# Swapping side chains in an antibody against a Desulfovibrio monooxygenase

The target is an antibiotic biosynthesis monooxygenase from Desulfovibrio: MTSHVRVTAVLIALPGKSDAVKAAIETVVPHTRKEEGCIQYDPHRCTTDSNKFLFFEEWVSQDHLDAHLHQPHLLAFREKVSGLLAHAPEVLVWKPL

The starting binder is an antibody Fv: VH: QVQLVQSGAEVKKPGSSVKVSCKASGGSISDFGISWVRQAPGQGLEWMGWIFLEYDVTNYAQKFQGRVIITADESSNTAYMELNSLKSEDTAVYYCAKIGHVRVGGRTKEYIYAFDIWGQGTMVTVSS VL: DIVLTQTPLSLPVSLGDQASISCRSSQSLLDSYGKEFFHWYLQKPGQSPKLLIYKVSNRASGVPDRFSGSGSGTDFTLKISRVEAEDLGVYFCSQAHDGKPITFGAGTKLELK

Predicted complex (target, then binder):
Amino acid sequence: MTSHVRVTAVLIALPGKSDAVKAAIETVVPHTRKEEGCIQYDPHRCTTDSNKFLFFEEWVSQDHLDAHLHQPHLLAFREKVSGLLAHAPEVLVWKPL
Amino acid sequence: QVQLVQSGAEVKKPGSSVKVSCKASGGSISDFGISWVRQAPGQGLEWMGWIFLEYDVTNYAQKFQGRVIITADESSNTAYMELNSLKSEDTAVYYCAKIGHVRVGGRTKEYIYAFDIWGQGTMVTVSS
Amino acid sequence: DIVLTQTPLSLPVSLGDQASISCRSSQSLLDSYGKEFFHWYLQKPGQSPKLLIYKVSNRASGVPDRFSGSGSGTDFTLKISRVEAEDLGVYFCSQAHDGKPITFGAGTKLELK
């Protein structure tokens, strides 16, 4: 059993807002990848719905993920996408099978 | 440990600008955030904004939006706050403060968003 | 902006008394990740503010254990079990909720009777 934490986050942009959401993602990713304990932080855009984005994330521990959730660049990201999303992001934590 | 030393008192005329410096020692300003808070004579504390140079994040209180510029220079380890279009009600002591963090699990930096180290304050007096 | 209301505004005490200061927030400070960025500061005359308690109940470095913080949501309390002369001054509560503008309470002056 690994101590690593695996996360997916799904963001759905409002119609006409997907390029703004993409730009915000591009700003937050380099800073997140520099965080202690960030193993993977990879955004994706859905091929059949250009308003849908997916992050694949892997963190060394729950403590690292908890610290990430209040980092200054993530707070700035949340403000930047405020009003651009159809609903709150879907965030799920996974265990390997 | 970390210390913050601010520039000296200033007397300014209405309509002018002031730029207060805040030099850090015992740590790099690229490793923590710097906040600016002011206190008018006999009054409470008023947050103006902050900078996290590490993340290229700057944020301003709505009241000061458009009049305040907060910057930092890593090479001199110094943060700055510039307030433009000064009015008599801007007469106050201006503090810089470090935004604190703790290590969770002994290793992971987690910001507490409290001001754990303060500069000595800079009196700015605006009078005609 | 989130308004913090401190009571009382002035608290006269004798040395050795227990003291209690309340701070009420205009909205809950519990964020969506279960954290509360609520803090207490002390400012002595002619000095910069000093952090006493961070995140509701954690004492800052060098703060004596006679200081304790408690509360949740909208209601928070600072207690001093036995007031000493060095504890006199103005106490401010503060919040840094969810990336919103930071605000402070108006202050509570702890002073000798």
């Amino acid at each position: 059993m690994t101590s690593h934490v695996r996360v997916t986050a799904v963001l759905i942009a409002l119609p006409g807002k997907s390029d703004a959401v993409k730009a915000a993602i591009e700003t937050v990713v380099p800073h997140t990848r520099k965080e202690e304990g960030c193993i993977q932080y990879d955004p994706h855009r859905c091929t059949t719905d250009s308003n849908k984005f997916l992050f694949f994330e892997e963190w060394v521990s729950q403590d690292h993920l908890d610290a990430h959730l209040h980092q200054p660049h993530l707070l700035a990201f949340r403000e930047k996408v405020s009003g651009l999303l159809a609903h709150a992001p879907e965030v799920l934590v996974w265990k390997p099978l | 440990q970390v210390q913050l030393v601010q520039s000296g008192a200033e007397v300014k005329k209405p309509g002018s600008s002031v730029k207060v410096s805040c030099k850090a020692s015992g740590g790099s300003i690229s490793d923590f955030g710097i906040s600016w808070v002011r206190q008018a004579p006999g009054q409470g504390l008023e947050w103006m904004g902050w900078i996290f140079l590490e993340y290229d994040v700057t944020n301003y209180a709505q009241k000061f939006q458009g009049r305040v510029i907060i910057t930092a220079d890593e090479s001199s380890n110094t943060a700055y706050m510039e307030l433009n279009s000064l009015k008599s009600e801007d007469t106050a002591v201006y503090y810089c403060a470090k935004i604190g963090h703790v290590r969770v699990g002994g290793r992971t930096k987690e910001y507490i968003y409290a001001f754990d180290i303060w500069g000595q304050g800079t009196m700015v007096t605006v009078s005609s | 902006d989130i308004v913090l209301t401190q009571t009382p505004l002035s608290l006269p005490v004798s040395l050795g008394d227990q003291a209690s200061i309340s701070c009420r927030s205009s909205q809950s400070l519990l964020d969506s990740y279960g954290k509360e960025f609520f803090h207490w500061y002390l400012q002595k005359p002619g000095q910069s503010p000093k952090l006493l308690i961070y995140k509701v109940s954690n004492r800052a470095s060098g703060v004596p254990d006679r200081f304790s913080g408690s509360g949740s949501g909208t209601d928070f309390t600072l207690k001093i079990s036995r007031v000493e002369a060095e504890d006199l001054g103005v106490y401010f509560c503060s919040q840094a909720h969810d990336g919103k503008p930071i605000t402070f309470g108006a202050g509570t002056k702890l002073e000798l009777k």

Numbering runs sequentially along each chain. The site is mostly helical, covering the target's surface from Asp63 to Glu79, with His31 and the loop residue Glu36 alongside. VH meets Pro72 and its neighbours, while the first CDR loop of VL gathers around the target's His70.

Every structure here, and every gain, loss or neutral effect, is computed rather than measured. Each mutant is compared with the parent, meaning the best design so far.

## VH Y113D

VH Tyr113, in CDR-H3, lies against the target's His70 and Leu75 and hydrogen-bonds to the His70 backbone. The way I see it, Y113D is a large predicted loss for binding. The mutant has no reliable placement on the target, probably because a short, charged aspartate replaces neither the ring's surface nor its reach. The parent stays.

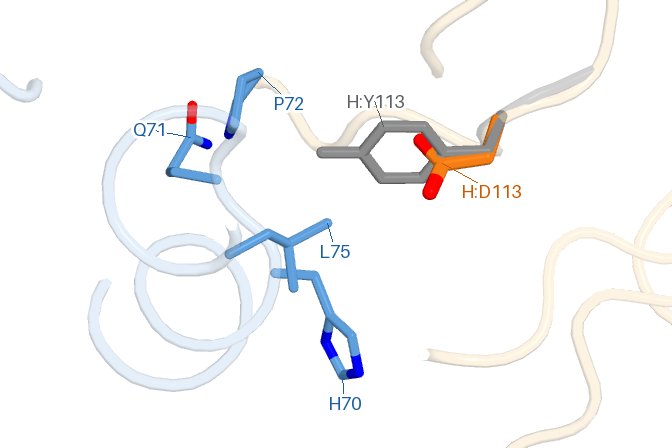
VH Y113D laid onto the parent's pose, with the old side chain gray, the new one orange, and target His70, Gln71, Pro72 and Leu75 blue. These views use one predicted model apiece and draw its polar contacts as dashes; the description keeps to bonds found in a majority of the models.

## VH V104Y

VH Val104, in CDR-H3, touches the target's Asp63. On the matter of V104Y, predicted binding is essentially unaffected. Tyrosine meets the same aspartate, while VL Asp98 loses its salt bridge to target Arg78. The larger side chain seems to find nothing extra, and valine is retained.

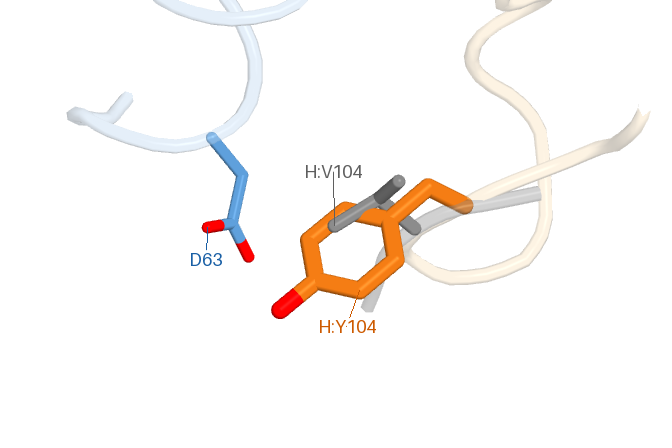
VH V104Y beside target Asp63.

## VH T108N, Y111L and Y113V

In CDR-H3, Thr108 hydrogen-bonds to target His64, Tyr111 rests on target Pro72, and Tyr113 covers target His70 and Leu75. Bearing T108N, Y111L and Y113V, the binder is predicted to bind far less strongly. No dependable pose emerges, and the swaps are dropped. Removing the aromatic rings is a plausible cause, but the effects cannot be separated.

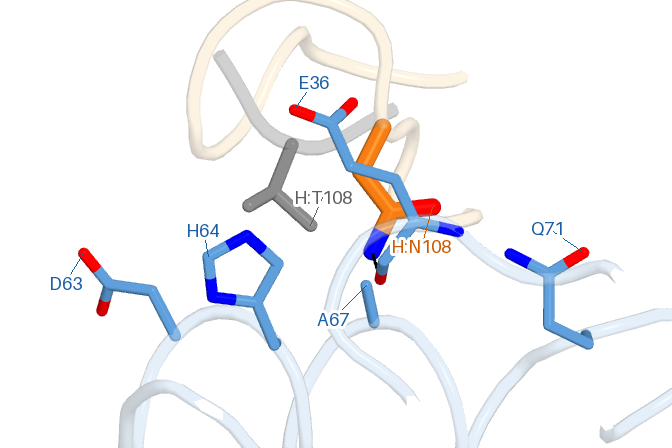
VH T108N among target Glu36, Asp63, His64, Ala67 and Gln71.

## VH F52Y and T108S with VL G99D

VH Phe52 sits on target Pro72, VH Thr108 bonds to target His64, and VL Gly99 grazes target Leu75. I read F52Y, T108S and G99D together as a large predicted loss. The bound arrangement becomes uncertain, so the parent stands. An added hydroxyl near proline or a charge near leucine could be costly, though no swap is isolated.

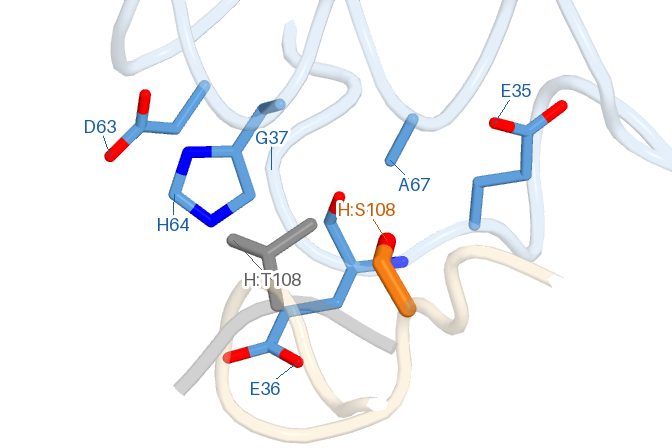
VH T108S laid onto the parent's pose near target Glu36, Asp63, His64 and Ala67.

## VL F37L

VL Phe37, in CDR-L1, contacts the target's His70. With F37L, modelled binding suffers badly, and the mutant cannot be placed with confidence. Leucine is still hydrophobic, which suggests that the histidine needs the size or flat face of a ring here. Phenylalanine stays.

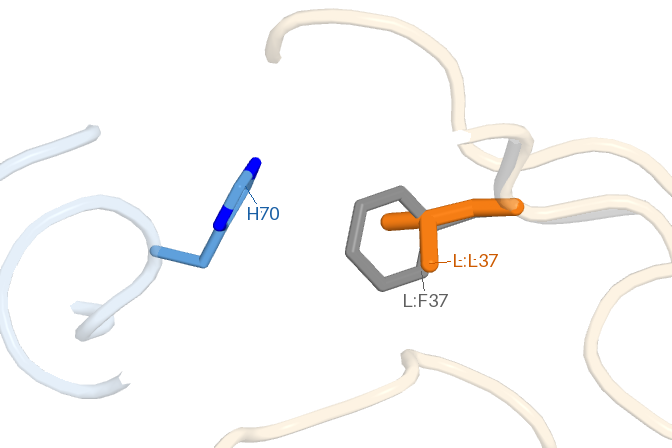
VL F37L laid onto the parent's pose beside target His70.

## VH Y113N

This swap puts asparagine in place of the VH tyrosine that spans target His70 and Leu75. Bearing Y113N, the binder is expected to bind much more weakly, and the swap is discarded. The pose is again unresolved. Since asparagine is neutral, the missing tyrosine is a likelier explanation than charge for both single swaps here.

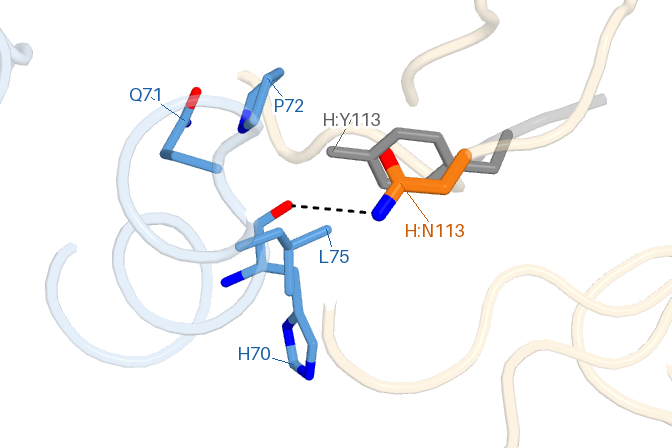
VH Y113N near target His70, Gln71, Pro72 and Leu75.

## VL K35R

VL Lys35, in CDR-L1, leans on target His70. As I see it, K35R is a predicted loss for binding, so lysine remains. Arginine keeps both the positive charge and the His70 contact, and the contacts do not explain the decline.

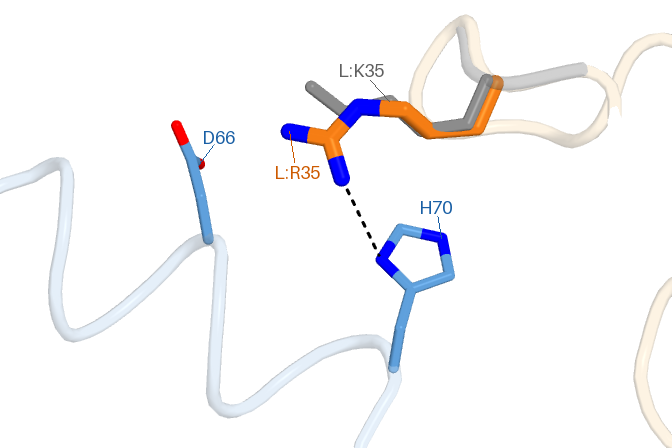
VL K35R near target Asp66 and His70.

## VH F52L

VH Phe52, in CDR-H2, lays its ring against target Pro72. On the matter of F52L, computed binding suffers greatly. No trustworthy pose remains, and the parent is kept. Proline rings often stack well on aromatic faces, an interaction that leucine presumably cannot reproduce.

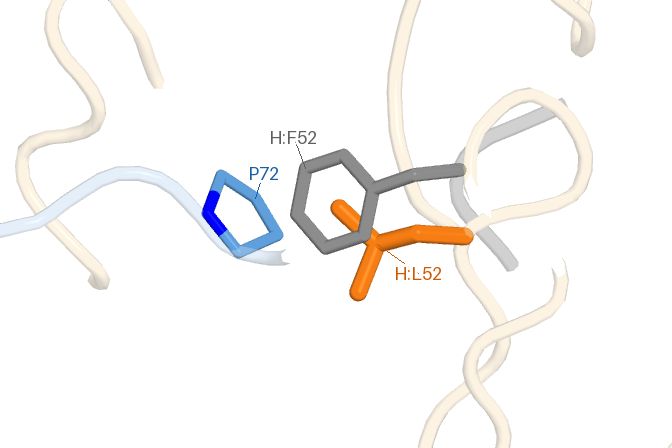
VH F52L beside target Pro72.

## VL K100F

VL Lys100, in CDR-L3, has no consistent contact with the target. Bearing K100F, the binder is predicted to bind more strongly. Phenylalanine reaches target Leu75 and Glu79, probably burying helix surface that lysine leaves exposed. The gain comes despite loss of the salt bridge from VL Asp98 to target Arg78. This mutant becomes the parent.

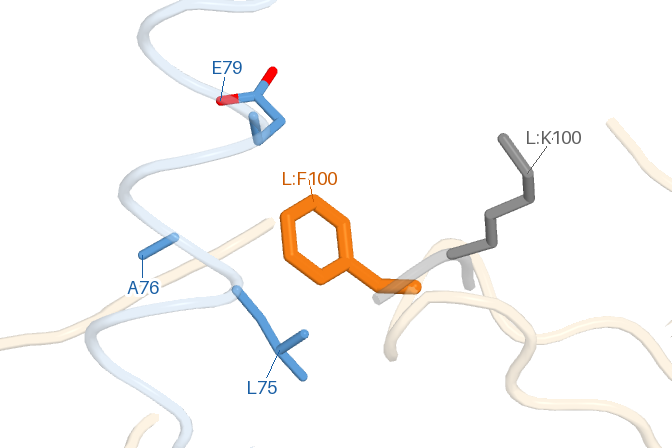
VL K100F near target Leu75, Ala76 and Glu79.

## VL G99L

The neighbouring VL Gly99 only brushes target Leu75. The way I see it, G99L is a large loss for predicted binding. Leucine contacts target His70 and Leu75, and VH Asn59 gains a hydrogen bond to target Glu79. However, VH Tyr113 leaves target Leu75, VH Tyr55 loses its bond to target Gln71, and VL Tyr33 no longer lies against target Arg78. The added bulk appears to displace better contacts, so glycine stays.

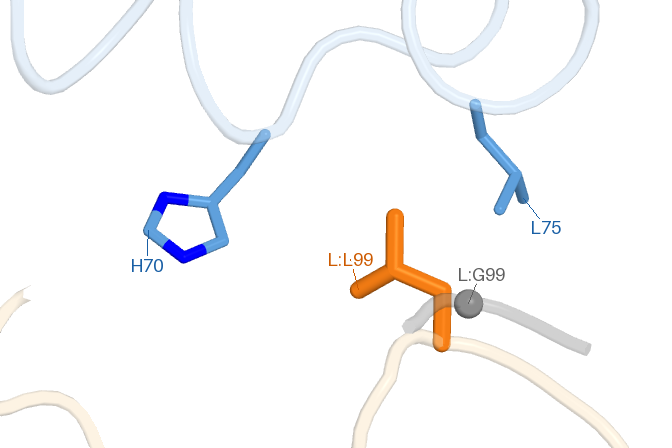
VL G99L beside target His70 and Leu75.

## VH Y55F with VL Y33T and D98K

VH Tyr55 touches target His31, Pro72 and His73, hydrogen-bonding to Gln71 and, through backbone, to His31. VL Tyr33 touches target Leu69, His70 and Arg78, bonding to the last, and VL Asp98 skims target Leu75. With Y55F, Y33T and D98K, predicted binding improves, and all three pass into the parent.

VH Phe55 keeps the ring's contacts, though neither hydrogen bond appears in this model. VL Thr33 fits against target Asp66, Leu69 and His70 and hydrogen-bonds to His70, while VL Lys98 stays marginal. The new bond may help, but the credit belongs to the combination.

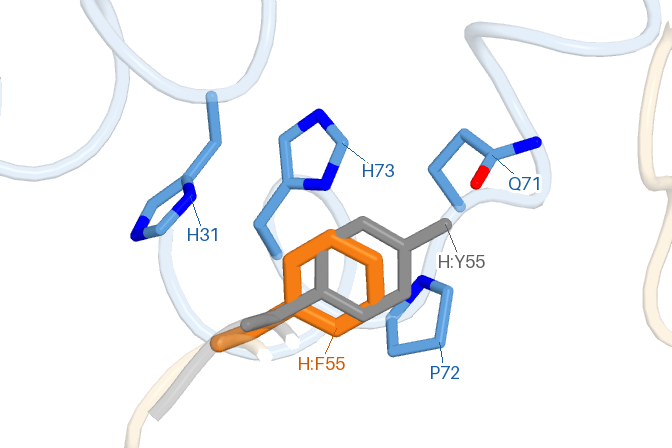
VH Y55F among target His31, Gln71, Pro72 and His73.

## VH F52V

VH Phe52 still rests on target Pro72 in the new parent. Bearing F52V, the binder is expected to bind less strongly, and the swap is dropped. Valine does touch the proline but, like leucine, probably makes a poor substitute for a broad aromatic face.

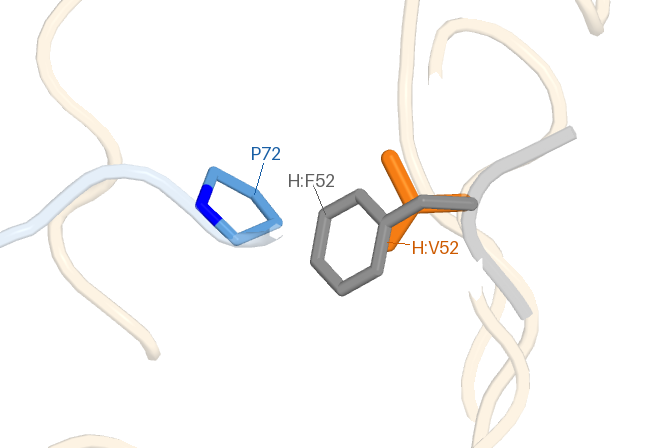
VH F52V beside target Pro72.

## VL F100G

VL Phe100 covers target Leu75 and Glu79. I take F100G to be a predicted loss for binding. Glycine makes no lasting contact, and target His70 loses its packing with VH Tyr113 and its hydrogen bond with VL Thr33. New VH contacts with target Glu36, Gln71 and Pro72 apparently fail to compensate, so the ring is kept.

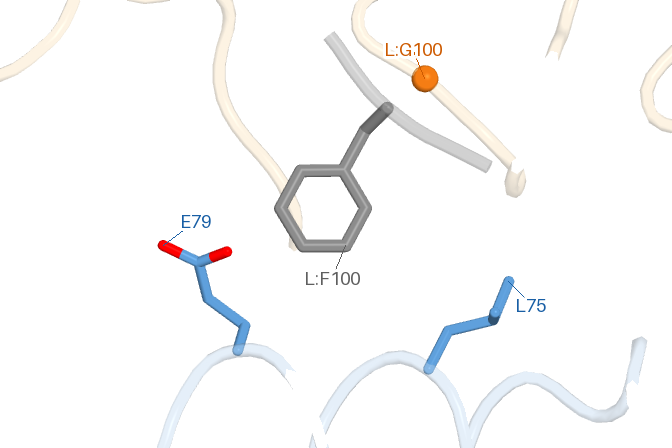
VL F100G near target Leu75 and Glu79.

## VH F55Y and E110Y with VL F100S

VH Phe55 meets target His31, Pro72 and His73, VH Glu110 meets target Ala67, and VL Phe100 meets target Leu75 and Glu79. On the matter of F55Y, E110Y and F100S, modelled binding suffers, and the parent stands.

VH Tyr55 regains its bond to target Gln71, and VH Tyr110 touches target Asp66 and Ala67. But VL Ser100 hardly reaches target Glu79, and VL Thr33 loses its bond to target His70. The resemblance to F100G points to the missing ring, although the other swaps may contribute.

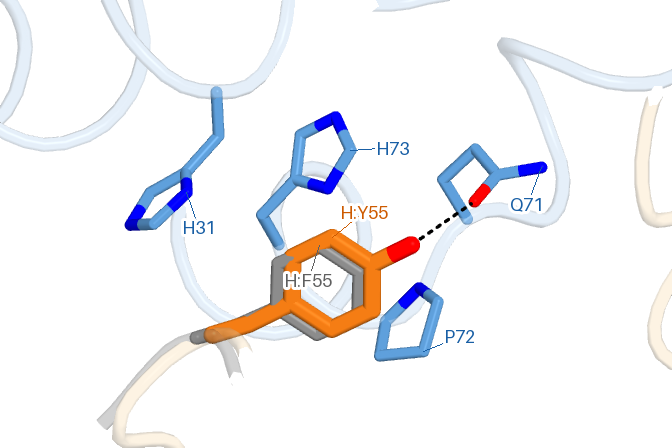
VH F55Y among target His31, Gln71, Pro72 and His73.

## VL S32E

VL Ser32, in CDR-L1, has no stable partner on the target. Bearing S32E, the binder is predicted to bind more strongly. Glutamate lies along target Leu69 and forms a salt bridge with Arg78, while VH Glu110 parts from target Ala67. Its length and negative charge likely suit this spot, where a hydrophobic side chain adjoins a positive one. The swap is carried forward.

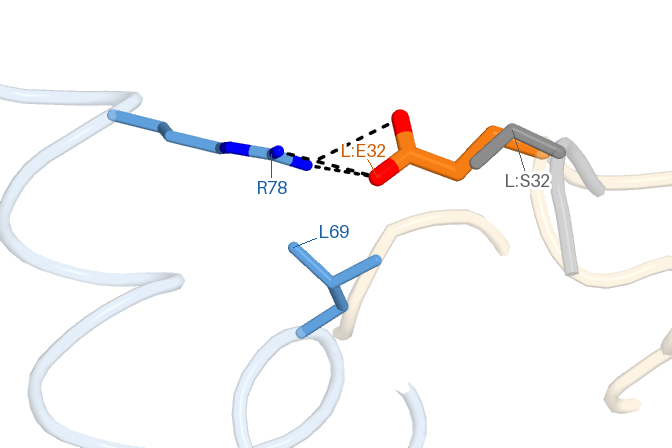
VL S32E beside target Leu69 and Arg78.

## The resulting design

The best design overall carries VH Y55F and VL S32E, Y33T, D98K and K100F. It is predicted to bind far better than the start, with a confidently modelled interface.

Its sequence is: VH: QVQLVQSGAEVKKPGSSVKVSCKASGGSISDFGISWVRQAPGQGLEWMGWIFLEFDVTNYAQKFQGRVIITADESSNTAYMELNSLKSEDTAVYYCAKIGHVRVGGRTKEYIYAFDIWGQGTMVTVSS VL: DIVLTQTPLSLPVSLGDQASISCRSSQSLLDETGKEFFHWYLQKPGQSPKLLIYKVSNRASGVPDRFSGSGSGTDFTLKISRVEAEDLGVYFCSQAHKGFPITFGAGTKLELK

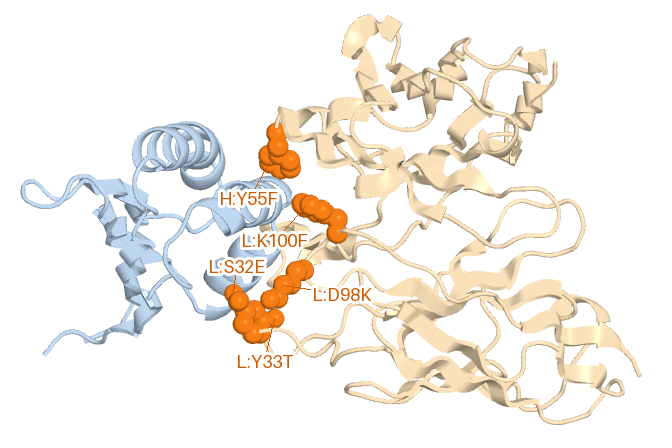
The final complex, with the target pale blue, the binder pale orange, and side chains that differ from the start as orange spheres.

## What this target wants

The predictions favor aromatic rings around the target's His70, Pro72 and Leu75. That means phenylalanine at VH 52 for the proline, tyrosine at VH 113 for the histidine and leucine, and phenylalanine at VL 37 for the histidine.

They also favor giving idle positions a partner: phenylalanine at VL 100 for target Leu75 and Glu79, and glutamate at VL 32 for target Arg78. VH Phe55, VL Thr33 and VL Lys98 are supported only as a set.

They argue against trading the key rings for smaller aliphatic or polar side chains, putting bulk at VL Gly99, or replacing VL Lys35 with arginine. Added contacts seem to pay off when the existing grip on the target's His70, Pro72 and Leu75 survives them.